# Editing a minibinder against a Streptomyces tRNA adenosine deaminase

The starting design is a 63-residue minibinder that lays two helices across a loop-rich surface of tRNA adenosine deaminase from an unclassified Streptomyces. All structures and effects described here come from computation, not experiment.

Target sequence: MYFAALLARTEDGWQASDTELDNVETLADLADLAREAAVDDDTVLALIEQEDAWFGVVRVDGEDDPRVFVSDGIAAGRSSYGAMLVDELIGRDDSDTEDLDSLNLDGTEDGEPEPAEDEDAAPGSEPLVPRGPVGDPGILSDLGVTHRELLALDGDALSTLADALGCTDVLEAVR

Starting design: SAERMEEKRELIEWHRNWYMAVLRELLKRLARAGGEARERILRMIERNREYFVKSVRRVLAAN

Computed backbone of the complex, before any changes:
Amino acid sequence: MYFAALLARTEDGWQASDTELDNVETLADLADLAREAAVDDDTVLALIEQEDAWFGVVRVDGEDDPRVFVSDGIAAGRSSYGAMLVDELIGRDDSDTEDLDSLNLDGTEDGEPEPAEDEDAAPGSEPLVPRGPVGDPGILSDLGVTHRELLALDGDALSTLADALGCTDVLEAVR
Amino acid sequence: SAERMEEKRELIEWHRNWYMAVLRELLKRLARAGGEARERILRMIERNREYFVKSVRRVLAAN
Repeated sequence: MYFAALLARTEDGWQASDTELDNVETLADLADLAREAAVDDDTVLALIEQEDAWFGVVRVDGEDDPRVFVSDGIAAGRSSYGAMLVDELIGRDDSDTEDLDSLNLDGTEDGEPEPAEDEDAAPGSEPLVPRGPVGDPGILSDLGVTHRELLALDGDALSTLADALGCTDVLEAVR
Repeated sequence: SAERMEEKRELIEWHRNWYMAVLRELLKRLARAGGEARERILRMIERNREYFVKSVRRVLAAN
């Protein structure tokens, strides 16, 4: 089970949005929702956390392209929400006709593919997404969370972020 | 300050490492691809480059 919330920056701190995030399918859709929640075109953060697995931050500043950080790209990619974020980071277009992560793309002759080779687990078939954090670790640096602090977070990361950003009360109100 | 310049250097290095890791894997797949799969991989390579340029520009522009 995961948690997701939109927080809009205000003159007095942060304001939580009631916006439903469970049916978001693309990063562009999430960014549009964030812009609707914005106060005076200021920053909006989407904070996502799957218990004991990963957390993510999406940041929208006005009409700028969204910025993304994901704490564990492999773990996030196992959920539809996390996969949405990771796909954006690797440049996959959701309108593409094939999933390149699972394809053997050489021009093997028709008829009899040979998937069971004696070679070790094919080193040249590594996933596109490296293990561990992906995206922009500087996503919150101007808000007081350095890239080193963000990369060091582990369990209970959203509570730690809320403390650092000064939005603990706001975030707890929407749980 | 020296600490801010070090942060920028570390962030640029992070983005470069990400860019190169994804590019390396895409190039391996491109070498085996034909037809529509090849065109998809070329589009992914271009988007990966655009993301890298945008990310570096953002780091350099930050105060």

On the binder's first helix, Glu10 pairs with target His147 and Arg148, Leu11 and Trp14 settle around target Pro137, and Trp18 covers target Leu89, Ile90, Pro130 and Val134. The second helix sets Met44 against target Ile90 and offers basic side chains to acidic partners. Throughout, residues numbered up to 63 are the binder's, and all higher numbers are the target's. Each mutant is compared with its parent, the best design so far.

## Leu11Ala and Arg40Met

This mutant scores below the parent. Leu11 rests against target Pro137, Gly138 and His147, which alanine is too short to reach. Met40 lies along the target near Asp96 but cannot keep arginine's salt bridge to Glu98. Either loss could be responsible.

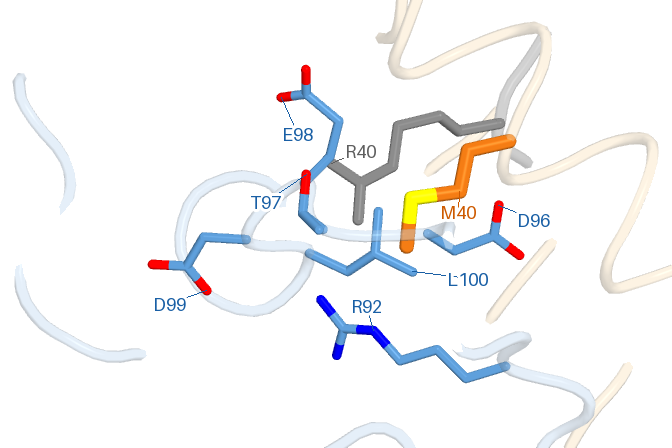
Arg40Met near target Arg92, Asp96, Glu98 and Leu100, with the old side chain gray, the new one orange and target residues blue. These views use one predicted model apiece and draw its polar contacts as dashes; the description keeps to bonds found in a majority of the models.

## Ala21His and Met44Trp

Together these edits are predicted to improve binding. Where Ala21 only grazes target Pro130, histidine sits against it and hydrogen-bonds to the backbone of Pro127 and Leu128. Trp44 keeps methionine's partners, adds Gly91 and Asp96, and bonds to the Ile90 backbone. Both plausibly satisfy exposed backbone groups, and both are carried forward.

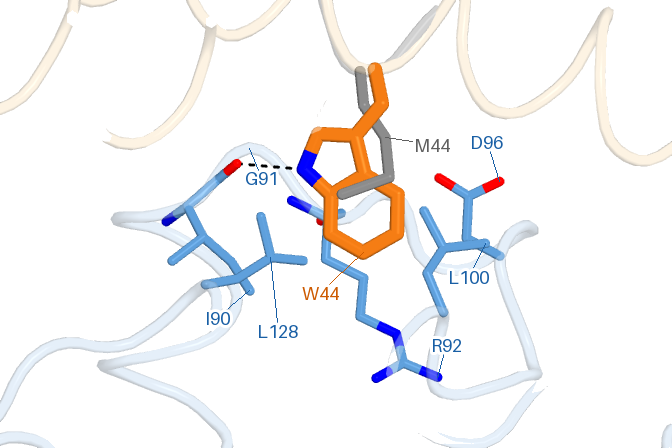
Met44Trp beside target Ile90, Gly91, Arg92, Asp96 and Leu100.

## Arg32Thr, Ile41Val and Arg58Ser

The three edits are expected to hurt. Positions 32 and 41 have little contact to lose, but Ser58 gives up a salt bridge to target Asp136 and most of its contact with Arg67. Binder Arg29 and Trp44 also lose their hydrogen bonds to the target backbone, so the cost may be distributed.

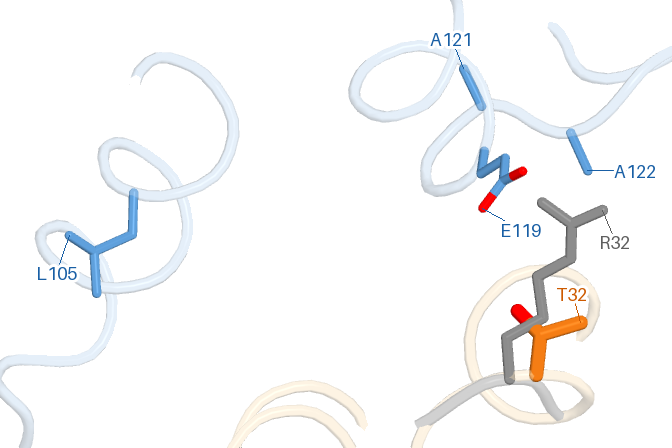
Arg32Thr with target Leu105, Glu119, Ala121 and Ala122.

## Leu11Pro and Arg58Met

This pair comes out far behind in the prediction. The binder cannot be placed reliably, leaving no new contacts to interpret. Proline lacks the amide hydrogen a helix needs, and probably distorts the first helix where Leu11 meets the target.

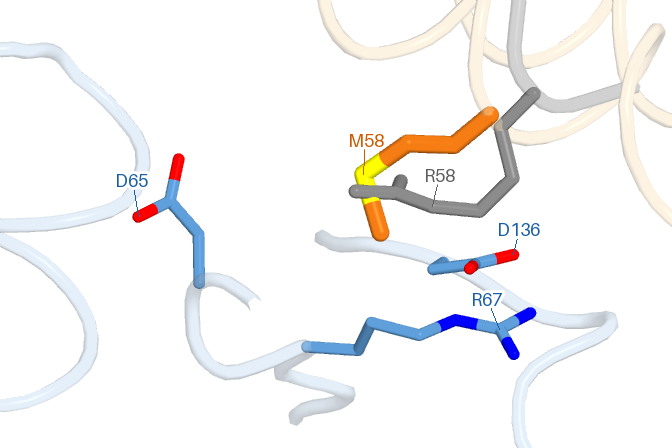
Arg58Met with target Asp65, Arg67 and Asp136.

## Arg32Ile and Tyr51His

Predicted binding is essentially unchanged, and the parent stays. Neither side chain at 32 holds a lasting contact. His51 loses tyrosine's packing against target Leu89, which suggests that this contact contributes little.

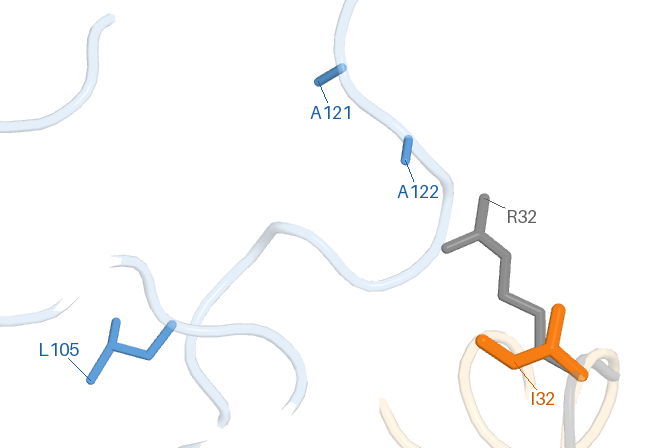
Arg32Ile with target Leu105, Ala121 and Ala122.

## Arg32Leu and Tyr51Ile

This mutant also scores level with the parent. Leu32 brushes target Leu105, while Ile51 skims the stretch from Glu88 to Gly91 in place of tyrosine's firmer contact. Neither aliphatic side chain seems to find a pocket to fill.

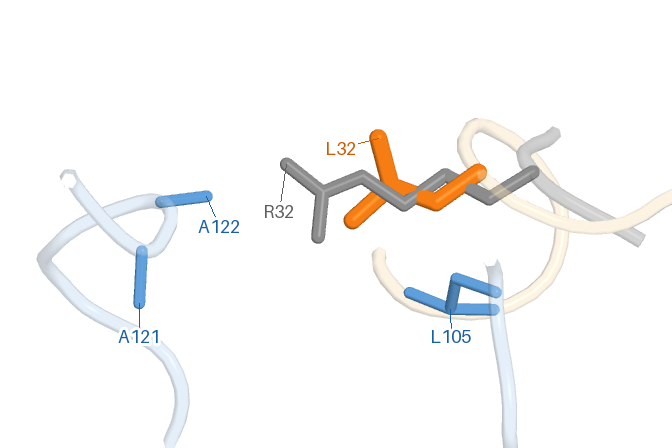
Arg32Leu with target Leu105, Ala121 and Ala122.

## Lys28Leu, Tyr51Asp and Arg58Ile

These edits are expected neither to help nor to hurt. Leu28 drops a hydrogen bond to the target Gly124 backbone, and Asp51 scarcely reaches Leu89. Ile58 loses the Asp136 salt bridge but still leans on Arg67, now without two positive charges side by side, so those effects may cancel.

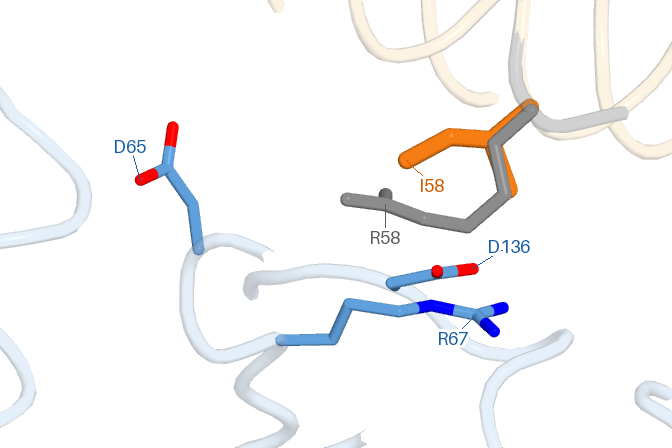
Arg58Ile beside target Asp65, Arg67 and Asp136.

## Trp18Phe and Glu25Gln

This combination is predicted to boost binding. Phe18 covers the same hydrophobic target residues as tryptophan, though without its hydrogen bond to the Leu89 backbone. Glu25 bonds to the backbone of target Glu126 but brings like charges together, whereas neutral Gln25 lies against Leu128. Relief of that repulsion is a plausible contributor, although the edits are not separated. Both enter the parent.

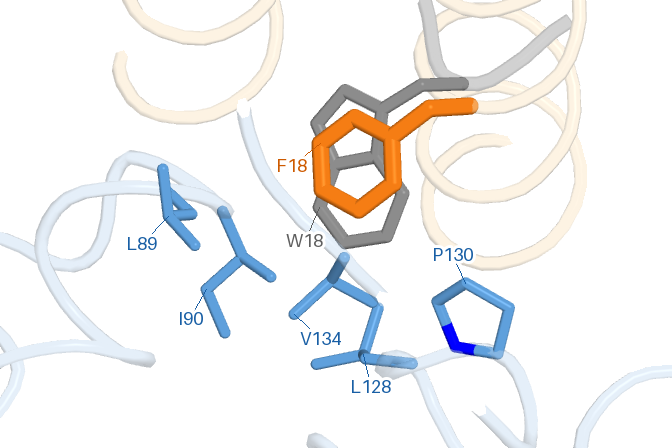
Trp18Phe among target Leu89, Ile90, Pro130 and Val134.

## Lys28Leu and Arg47Asp

The mutant is predicted to diminish binding. Leu28 keeps lysine's contact with target Pro123 and adds Gly124. Asp47, however, forfeits salt bridges to Asp93 and Asp96 and a hydrogen bond to the Gly91 backbone, while binder Trp44 loses its hold on Ile90. Reversing a charge beside an acidic patch is the likelier cause.

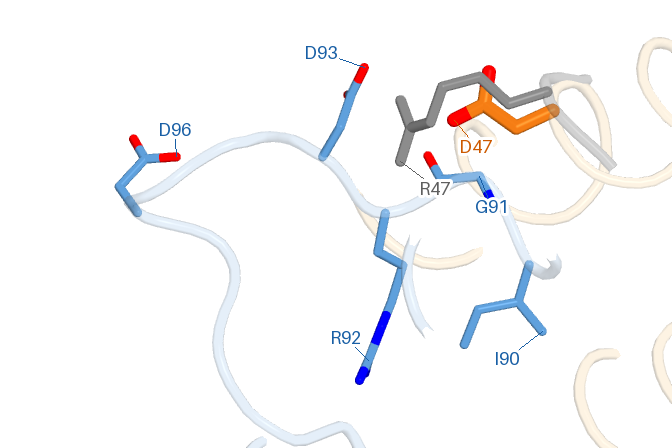
Arg47Asp near target Gly91, Asp93 and Asp96.

## Glu10Thr and Phe18Val

This pair scores far below the parent. Thr10 loses both the hydrogen bond to target His147 and the salt bridge to Arg148. The small Val18 retains only Pro130 from phenylalanine's hydrophobic patch. The first helix thus loosens at two sites, and their shares of the cost are unresolved.

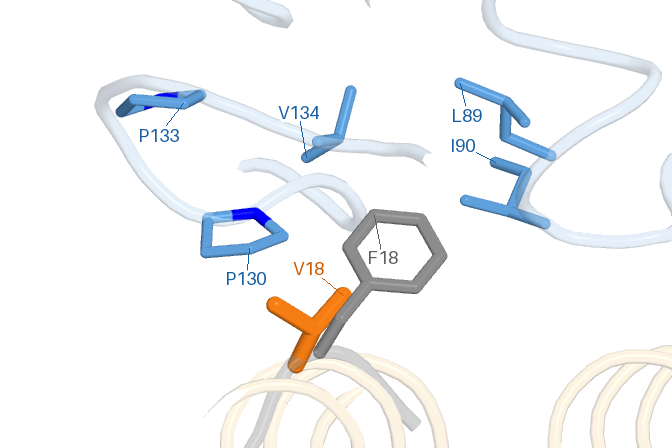
Phe18Val with target Leu89, Ile90, Pro130 and Val134.

## His15Tyr and Val22Leu

The prediction puts this mutant even with the parent. His15 rests on target Asp136; tyrosine adds hydrogen bonds to it and to the Gly138 backbone, and reaches Pro137. Leu22 firms up a marginal contact with Ile90. The binder shifts, however, and Trp14 loses its bond to the target Gly135 backbone, perhaps offsetting the gains.

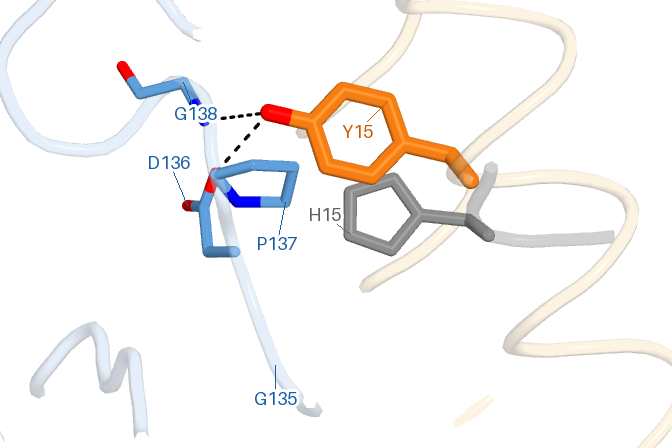
His15Tyr beside target Gly135, Asp136, Pro137 and Gly138.

## Phe18Ile and Arg29Ile

These edits leave predicted binding about where it was. Ile18 keeps only target Pro130, and Ile29 abandons all of arginine's contacts, including the Asp101 salt bridge. Binder Val22 now reaches Pro130, but the contacts do not really explain such tolerance. Since Ile18 sheds the same partners as Val18, suspicion for that earlier drop moves toward Glu10Thr.

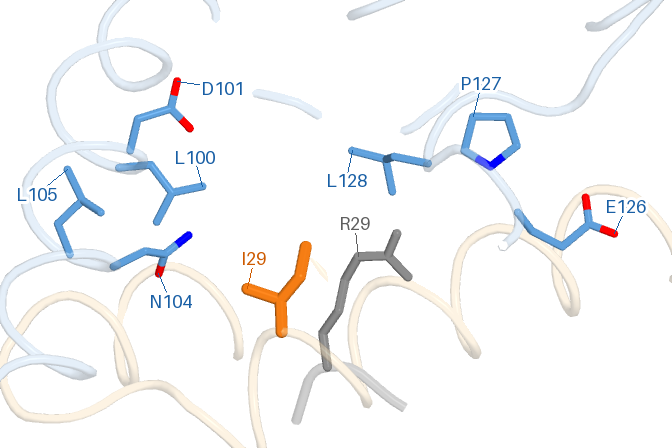
Arg29Ile with target Leu100, Asp101, Glu126 and Leu128.

## His21Arg and Arg32Glu

Together these are predicted to impair binding severely. Arg21 trades histidine's contacts with target Leu128 and Pro130 for a bond to the Arg131 backbone, and Glu32 loses the Leu105 contact that arginine makes in this parent. The binder moves, drawing Phe18 off Leu89 and Ile90. The long arginine may fit this loop less well than a compact ring.

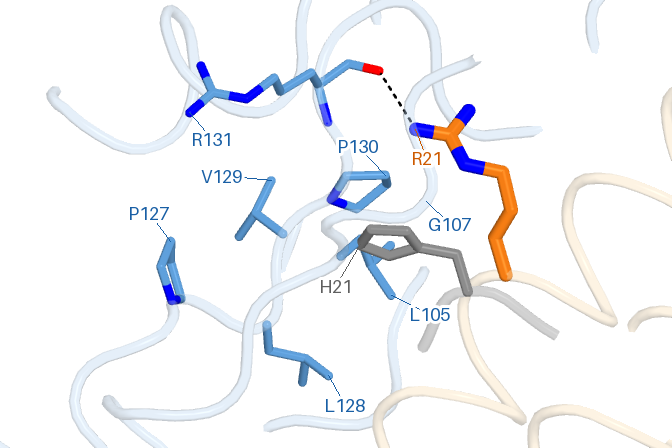
His21Arg along target Pro127, Leu128, Pro130 and Arg131.

## Gln25Lys, Lys28Glu and Asn48Tyr

This mutant falls far behind in the prediction. Lys25 keeps target Leu128 and gains a salt bridge to Glu126, and Tyr48 engages Ile90 where asparagine has no lasting partner. Against this, Glu28 leaves Pro123, and binder Trp14, His15 and Phe18 lose their Gly135 hydrogen bond, Asp136 contact and Leu89 contact respectively. The new interactions may come at the expense of the first helix's fit.

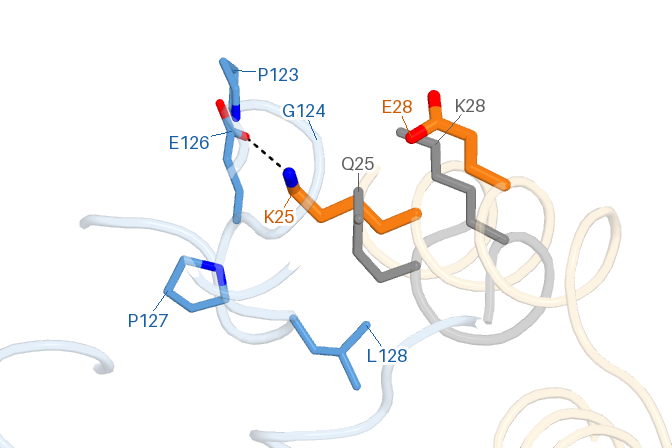
Gln25Lys and Lys28Glu near target Pro123, Glu126 and Leu128.

## Leu11Met and Asn48Asp

No clear change in binding is predicted. Met11 lets go of target Pro137 and Gly138 but, unlike alanine, still reaches His147, which may be enough. Asp48 makes only glancing contact with Ile90 and Gly91.

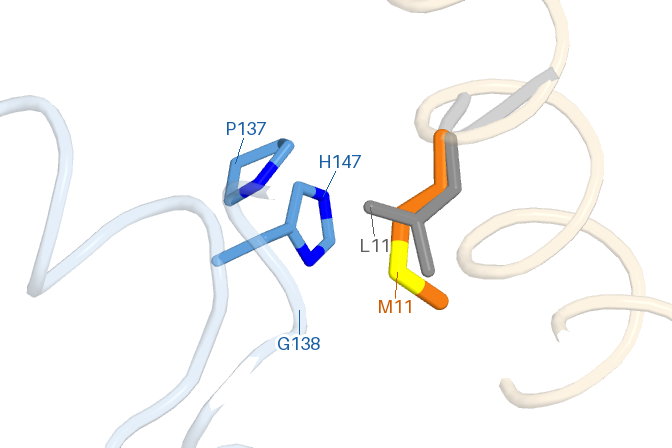
Leu11Met beside target Pro137, Gly138 and His147.

## Gln25Asn and Arg29Gly

The pair is expected to hurt. Asn25 preserves the contact with target Leu128, while Gly29 loses all of arginine's partners. Isoleucine loses those too without evident cost, so a better explanation may be glycine's tendency to loosen helices, or the accompanying release of target Ile90 by binder Trp44.

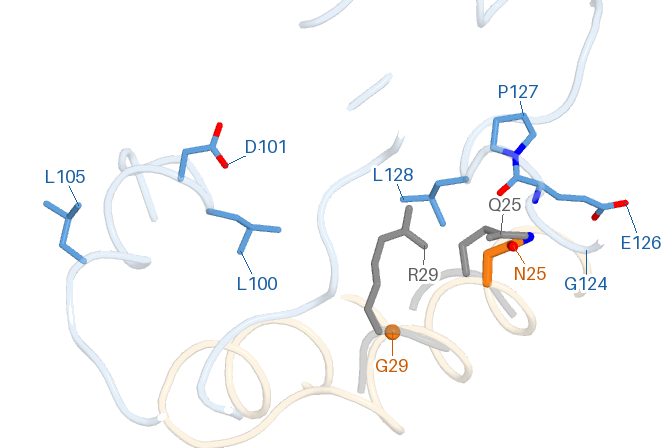
Arg29Gly and Gln25Asn with target Asp101, Glu126 and Leu128.

## Gln25Pro and Arg29Gln

This mutant scores far below the parent. No dependable bound arrangement emerges, so contacts cannot be compared. Proline probably disrupts the first helix where it runs past target Leu128.

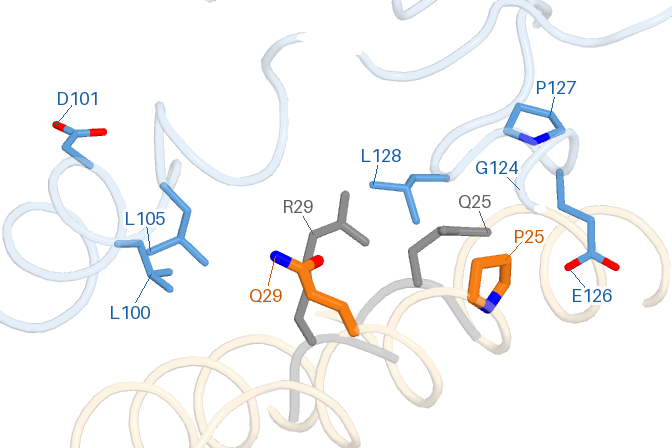
Arg29Gln and Gln25Pro with target Asp101, Glu126 and Leu128.

## Trp14Phe, Ala37Arg and Trp44Gln

The three edits come out ahead in the prediction and are kept. Phe14 loses the hydrogen bond to the target Gly135 backbone but retains Pro133, Pro137 and Leu151 and adds Val134. Arg37 forms a salt bridge to Glu114 from a previously idle position. Gln44 covers less of the target than tryptophan, yet its amide preserves the bond to the Ile90 backbone. No single edit can be credited.

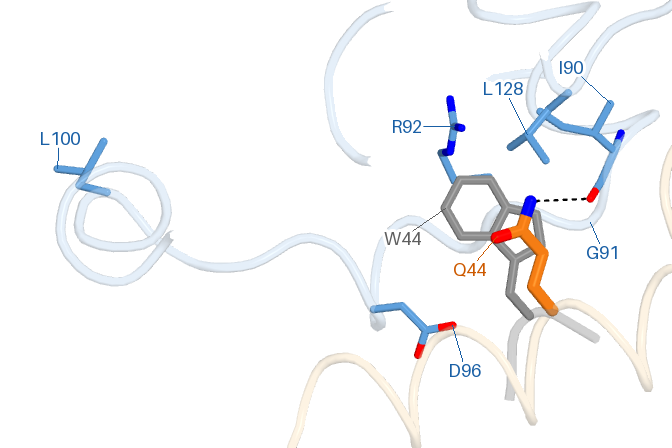
Trp44Gln beside target Ile90, Gly91 and Arg92.

## The final design and what the target favors

The best design carries Trp14Phe, Trp18Phe, Ala21His, Glu25Gln, Ala37Arg and Met44Gln. It scores far above the starting design, and its interface is predicted with confidence.

Final design: SAERMEEKRELIEFHRNFYMHVLRQLLKRLARAGGERRERILRQIERNREYFVKSVRRVLAAN

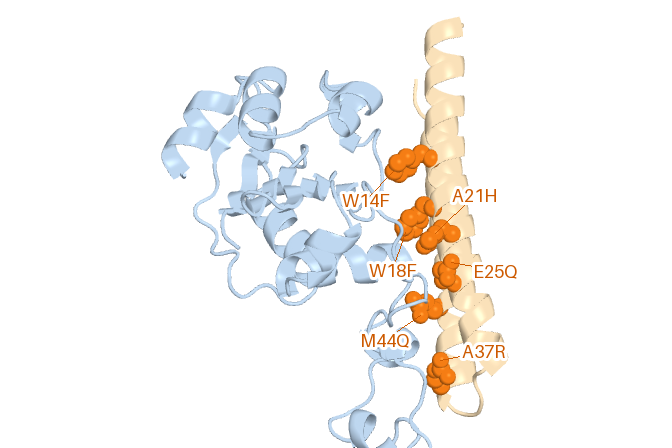
The final complex, with the target pale blue, the binder pale orange and side chains that differ from the start as orange spheres.

Because the edits come in groups, preferences at single positions remain inferences. On the binder's first helix, the predictions favor a hydrophobic ridge against the target's proline-rich loops: leucine or methionine at 11 and phenylalanine at 14 and 18, with isoleucine tolerated at 18. Polar residues flank this ridge, with glutamate at 10 for target His147 and Arg148, histidine at 21 for the backbone around Leu128, and neutral glutamine at 25 beside Glu126.

On the second helix, they favor a hydrogen-bond donor at 44 for the target Ile90 backbone, and arginines at 37 and 47 facing Glu114 and the Asp93 and Asp96 pair. Position 58 appears to need enough bulk to reach target Arg67, whereas 51 is permissive and 32 accepts aliphatic replacements. The predictions argue against proline or glycine within the first helix, short side chains at 10 and 11, an acid at 47, and bulky additions that win local contacts while unsettling the rest of the interface.